# Tuning a minibinder against a PrcB C-terminal domain-containing protein

The target, from Sediminicola luteus: MTACPSQKTVLNMQNDSTRPQLLTKLVCDQYGGPSDAQILIIEEESALKTFFTGVNKMRKPGIGIPNVDFSKEMIVVQCNGEKNGPAQVSLEVDEMNADEIILVQKERKTEAMGVTVMTQSFCVYKMPKTKRQIRFEKLP

The starting design, a 93-residue helical minibinder: NSPEERAQRRVQRRVRRYATYIFIYLRKNGVKPGVLESPEFKELFEEFEKLSKHLKNKKYREKLLKSFRKMYEVETDPKVKEVIEKLIKILEQ

The site spanned the target's T18–L22 stretch, the strand and loop from V93 to D99, and K72 and P128–R132 nearby. The binder met it mainly with helix 1, flanked by helices 2 and 3. All structures and binding outcomes here were computed, and none was measured in the lab.

## 1. R27Q

Binder R27, in helix 1, hydrogen-bonded to the target's K129 backbone but lay close to target R132. Predicted binding improved over the starting design, and R27Q was kept. The glutamine only grazed the target, while binder F23 gained packing on target M96. Removing a positive charge beside another probably relieved repulsion.

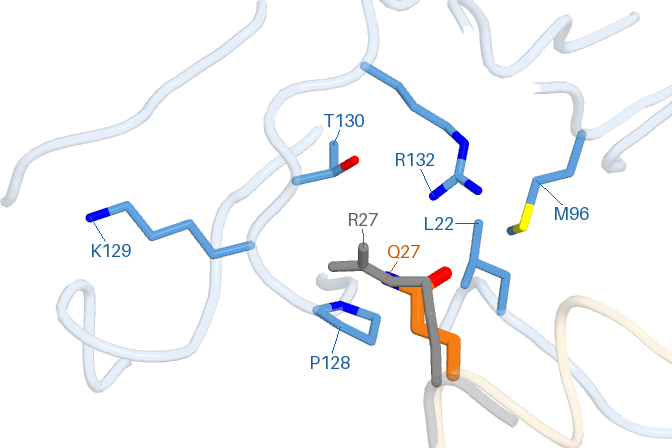
R27Q near target M96, K129 and R132, with the old side chain gray, the new one orange and target residues blue. Dashes in these pictures mark polar contacts in a single prediction; a bond that most other predictions lack is treated as absent in the text.

## 2. I24L

Binder I24, in helix 1, packed on target P20 and L22. Per the model, I24L probably lowered affinity, so it was dropped. Leucine also reached target Q21 and M96, but binder F23 lost its contact with M96. The two side chains are equally large and greasy, which suggests that shape mattered.

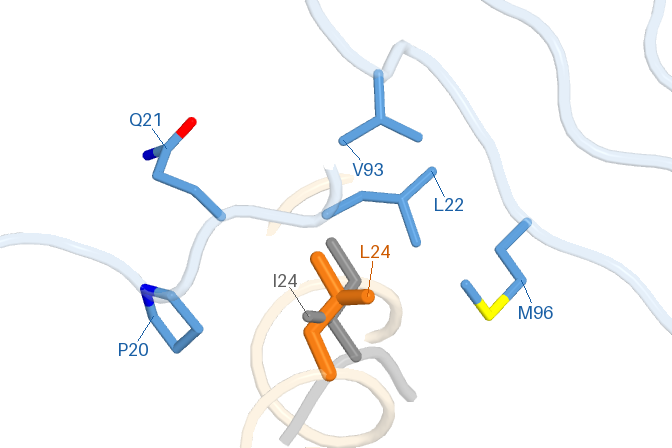
I24L among target P20, Q21, L22, V93 and M96.

## 3. E43S

Binder E43, in helix 2, had begun in a salt bridge with target R19 but now hardly reached it. Following E43S, predicted binding was essentially unaltered, and glutamate stayed. Serine just brushed target T18, and binder Y21 gained a hydrogen bond to target R19 as binder Y18 lost its packing there. The negative charge seemed dispensable.

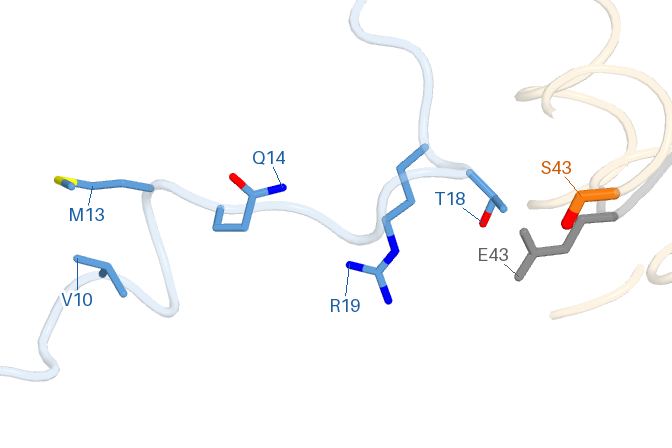
E43S near target Q14, T18 and R19.

## 4. L44V

Binder L44, in helix 2, rested on target R19 and P20. The L44V mutant was predicted to bind far more readily than the best design so far, and replaced it. Valine kept only the R19 contact, and the pose shifted. Binder T20 and Q27 gained packing on target M96, and binder F23 on target N97, while binder M71 left target N97 and A98. The shorter side chain may have let helix 1 settle more snugly.

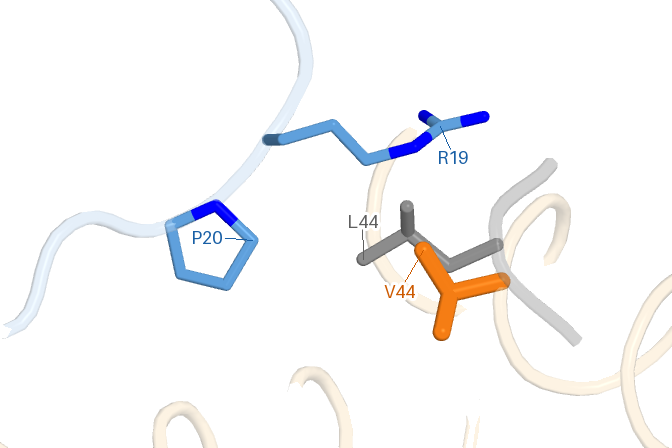
L44V beside target R19 and P20.

## 5. I24F

Binder I24 still lay against target P20 and L22. In the prediction, I24F seemed to hurt binding badly, and it was discarded. The ring kept both contacts and reached target P128, but binder Q27 came off target M96. Its bulk probably disturbed the neighboring packing.

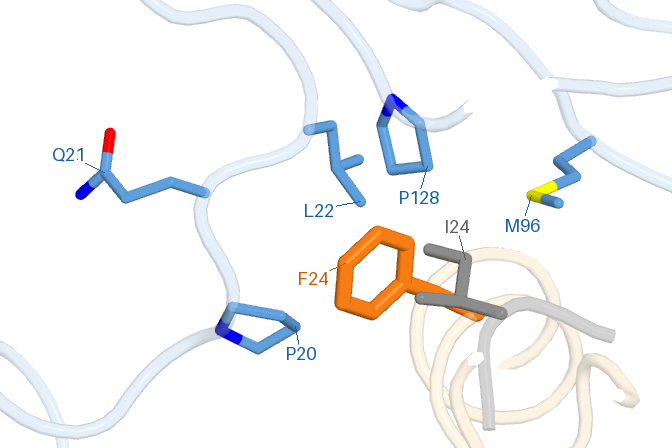
I24F among target P20, L22, M96 and P128.

## 6. Y21F

Binder Y21, in helix 1, packed on target R19 and P20. With Y21F, computed binding deteriorated sharply versus the best design so far, so tyrosine stayed. Phenylalanine touched the same residues, yet the pose shifted and binder V44 lost target R19. The missing hydroxyl may have helped position the ring, though the contacts did not show how.

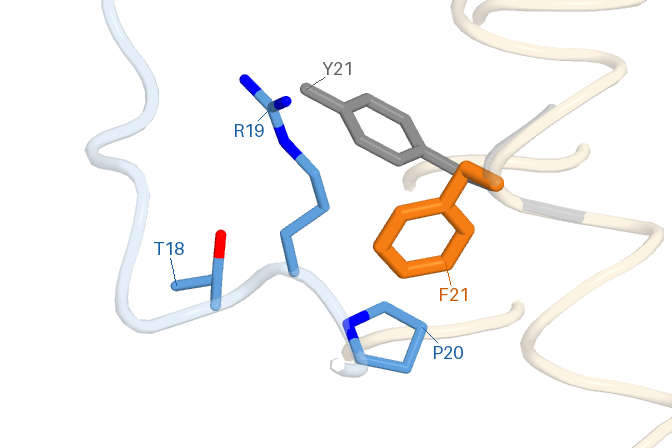
Y21F near target T18, R19 and P20, with the old binder laid onto the new pose.

## 7. R16K

Binder R16, in helix 1, formed a salt bridge with target D94 and packed on target E95. Per the model, R16K probably did not alter affinity, and it was not adopted. Lysine made the same contacts, so either long, positive side chain appeared to suit this acidic patch.

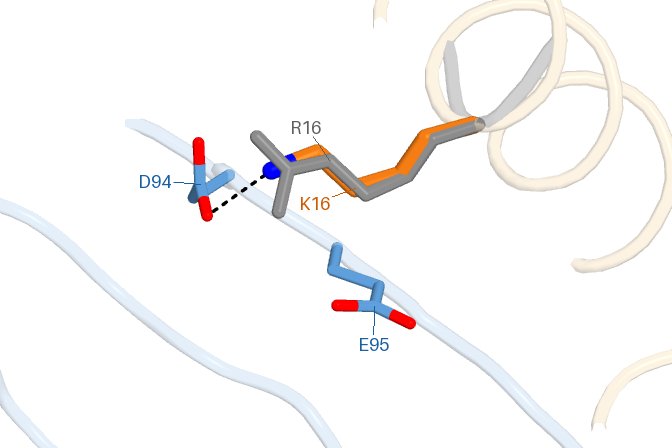
R16K beside target D94 and E95.

## 8. N29Q/G30A

Toward the end of helix 1, binder N29 skimmed target P128 and binder G30 had no stable contact. Following N29Q/G30A, predicted binding was enhanced, and both changes were carried forward. Q29 made no lasting contact and A30 only grazed target K72. However, binder V31 now packed on target K72 and P128, and binder I24 on target V93, while binder V44 lost target R19. Both new residues favor helices more than the old ones and may have steadied this end, but neither was tested alone.

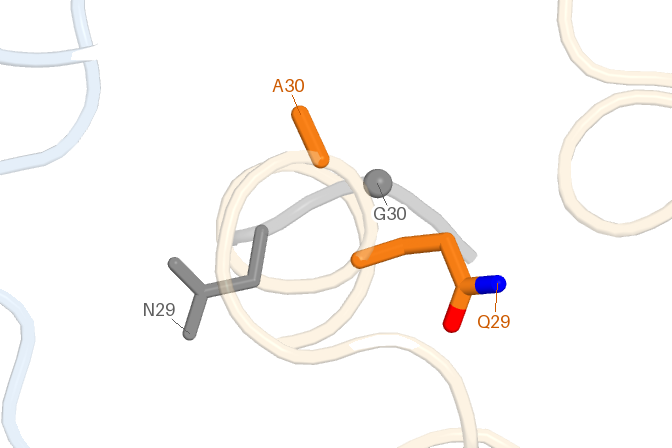
N29Q/G30A, with no target residue close enough to be drawn.

## 9. Y21W/K28L

Binder Y21 lay on target R19 and P20, and binder K28, also in helix 1, hydrogen-bonded to the target's Q21 backbone. The double mutant was predicted to bind about as readily as the best design so far, and was set aside. Tryptophan kept tyrosine's contacts, leucine traded the hydrogen bond for packing on target P128, and binder Q27 gained target L22. Tryptophan, like tyrosine, has a polar group on its ring, which might explain why it was tolerated.

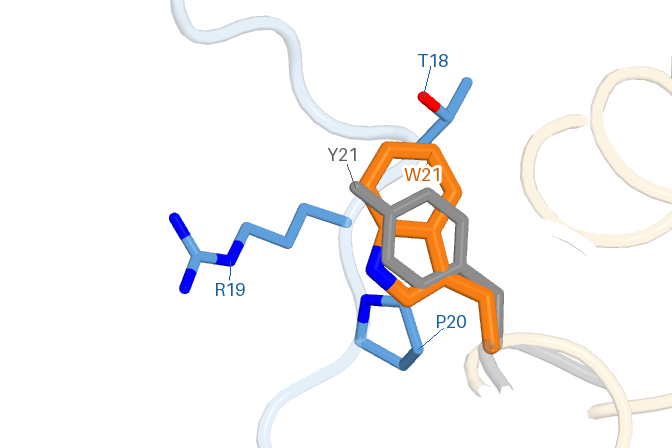
The Y21W change near target T18, R19 and P20.

## 10. S67R

Binder S67, in helix 3, hydrogen-bonded to the target's A98 backbone. In the prediction, S67R seemed to hurt binding, so serine stayed. Arginine formed a salt bridge with target E95 and packed on target N97, but binder K70 lost its packing on target A98, and binder V44 on target T18. Accommodating the long side chain may have cost more than the salt bridge returned.

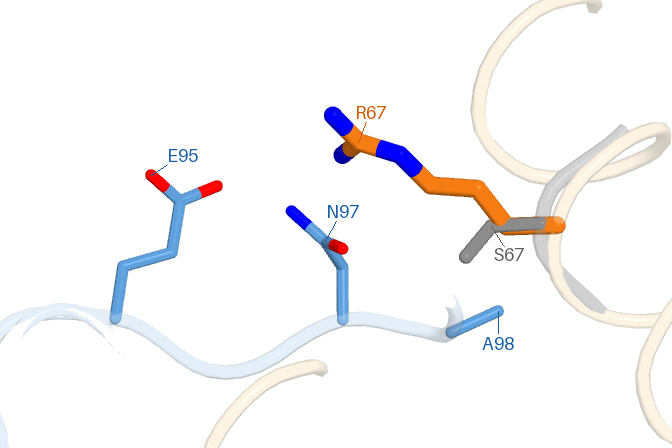
S67R near target E95, N97 and A98.

## 11. E43L

Binder E43 by now packed on target T18. With E43L, predicted binding held steady versus the best design so far, which was retained. Leucine made the same contact. With serine also tolerated, this position appeared to care little about charge or size.

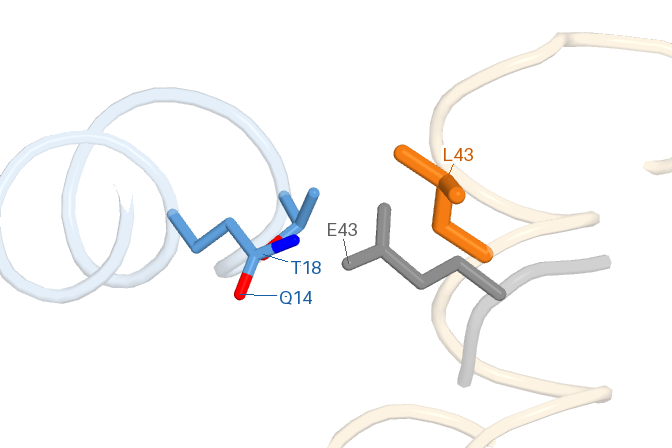
E43L beside target Q14 and T18.

## 12. M71Y

Binder M71, in helix 3, lay only loosely against target A98 and R132. Per the model, M71Y probably left affinity unchanged, and it was not kept. Tyrosine was just as distant, although binder F23 gained packing on target A98. The position was probably too peripheral for a ring to help.

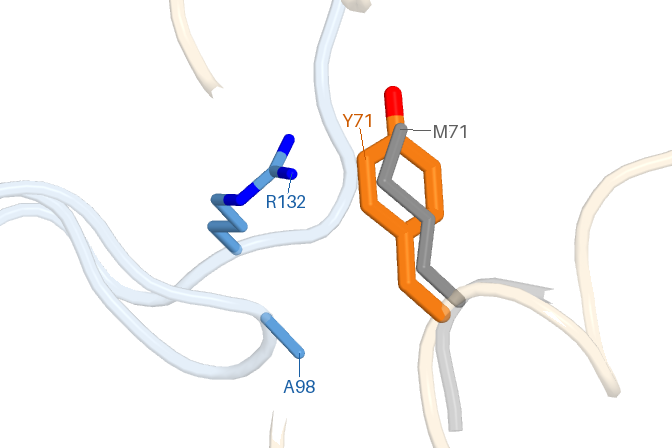
M71Y near target A98 and R132.

## 13. Y25F

Binder Y25, in helix 1, packed on target P20 and hydrogen-bonded to the target's T18 backbone. Following Y25F, computed binding was about the same, and tyrosine stayed. The ring remained on P20 without the hydrogen bond, so this hydroxyl, unlike that of binder Y21, seemed optional.

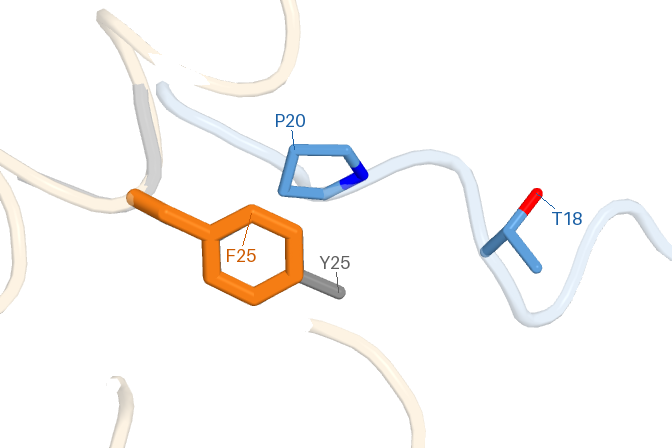
Y25F beside target T18 and P20.

## 14. I24K/K70R

Binder I24 packed on target P20, L22 and V93. Binder K70, in helix 3, lay on target A98 and D99 and formed a salt bridge with the latter. The double mutant was predicted to bind far less readily than the best design so far, and was dropped.

K24 hydrogen-bonded to the target's P20 backbone but lost L22, while R70 kept the salt bridge without the packing. Binder V44 and S67 also lost their holds on target T18 and A98, respectively. A charge in a hydrophobic patch was a plausible cause, but the two changes were not separated.

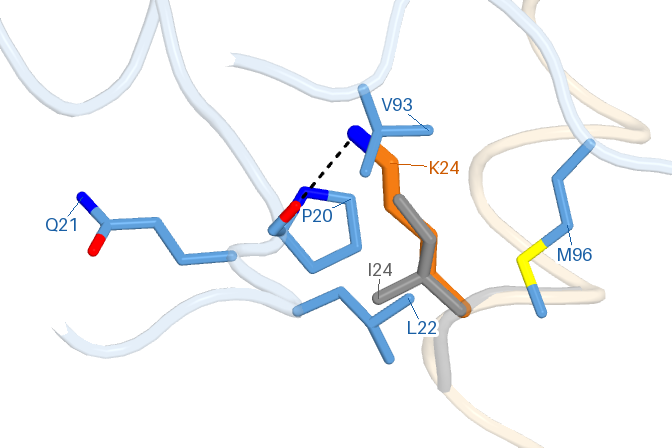
The I24K change among target P20, L22, V93 and M96.

## 15. K28L

This mutant changed only binder K28, the hydrogen-bond partner of the target's Q21 backbone. K28L seemed neutral for predicted binding and was not adopted. Again leucine packed on target P128 and binder Q27 gained target L22, perhaps offsetting the lost bond. This suggested that Y21W had also been roughly neutral in mutant 9.

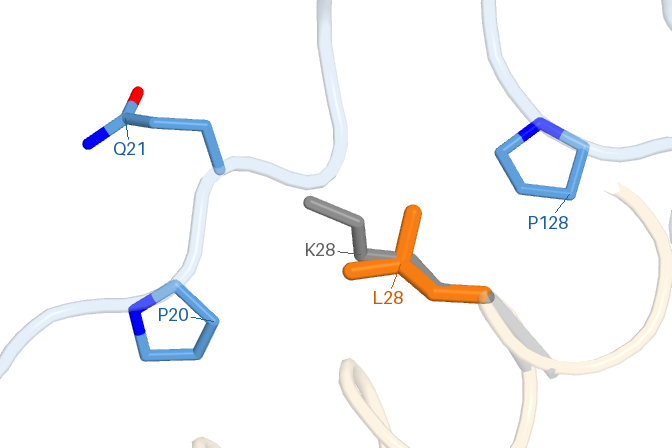
K28L near target P20, Q21 and P128.

## 16. I24F

I24F was tried again, now with N29Q/G30A present and binder I24 touching target V93 as well as P20 and L22. Predicted binding deteriorated sharply versus the best design so far, so isoleucine stayed. The ring exchanged V93 for target P128. Binder Q27, K28 and V31 lost contacts with target P128, Q21 and K72, respectively, although binder K63 gained a salt bridge with target E95. The ring again appeared to crowd out its neighbors.

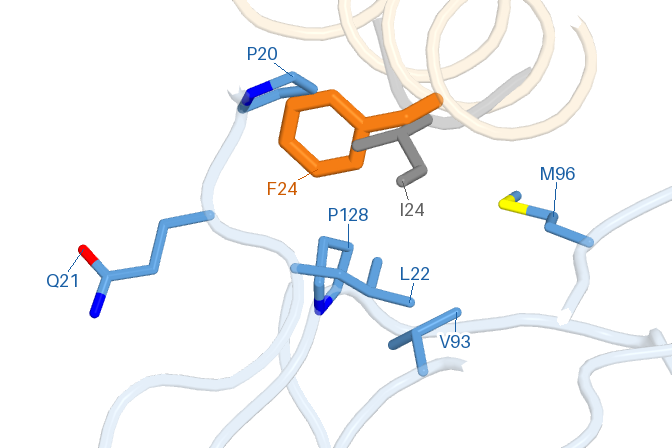
I24F among target P20, L22, V93 and P128.

## 17. S67G

Binder S67 still held its hydrogen bond to the target's A98 backbone. Per the model, S67G probably did not alter affinity, and it was not kept. Glycine scarcely met A98, and binder K70 lost its packing on target A98 and D99, while binder F23 gained A98. The hydrogen bond thus looked expendable, pointing to bulk or charge as arginine's problem here.

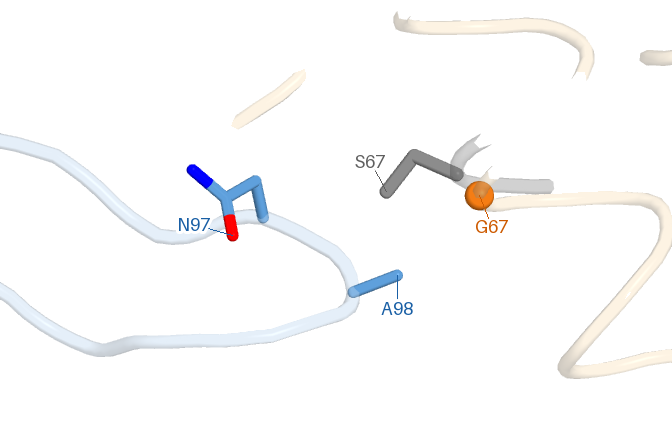
S67G beside target N97 and A98.

## 18. F23N

Binder F23, in helix 1, packed on target M96 and N97. Following F23N, predicted binding was essentially unaltered, and phenylalanine stayed. Asparagine lost N97 but still packed on M96 and hydrogen-bonded to its backbone, which may have compensated for the missing ring.

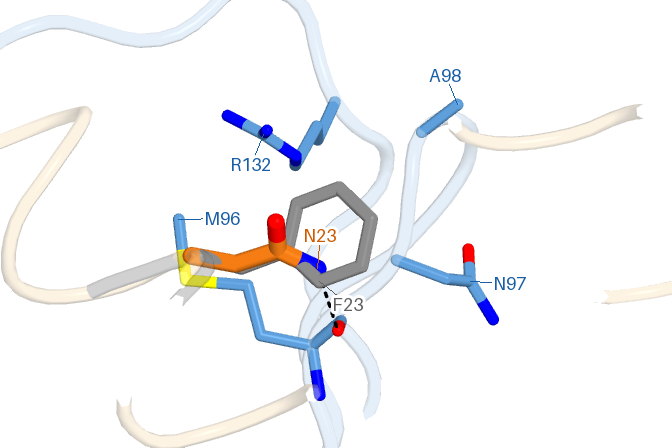
F23N near target M96, N97 and A98.

## What the predictions favor

The best design overall was mutant 8, carrying R27Q/N29Q/G30A/L44V. It had a confidently modelled interface and far better predicted binding than the start.

Its sequence: NSPEERAQRRVQRRVRRYATYIFIYLQKQAVKPGVLESPEFKEVFEEFEKLSKHLKNKKYREKLLKSFRKMYEVETDPKVKEVIEKLIKILEQ

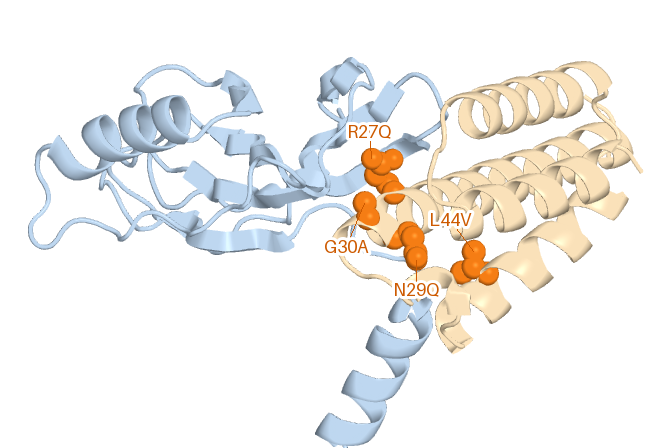
The whole final complex, with the target pale blue, the binder pale orange and side chains that differ from the start as orange spheres.

The predictions favor an interface carried by helix 1, with isoleucine at binder position 24 against target P20, L22 and V93. Position 21 suits tyrosine, or apparently tryptophan, over target R19 and P20. Position 27 suits neutral glutamine, which ended up packing on target M96 and P128 and hydrogen-bonding to target R132 and the K129 backbone. Helix-favoring residues at 29 and 30 were favored as a pair, and the flanking helices did best with compact valine at 44 and a small residue at 67.

Binder T20 on target E95 and M96, V31 on target K72 and P128, and K70 beside target D99 completed the interface, though none was changed alone. Binder positions 16, 23, 25, 28, 43 and 71 tolerated the substitutions tried. In the binder, the predictions argue against arginine at 27 or 67, phenylalanine at 21, leucine at 44, and leucine, phenylalanine or probably lysine at 24.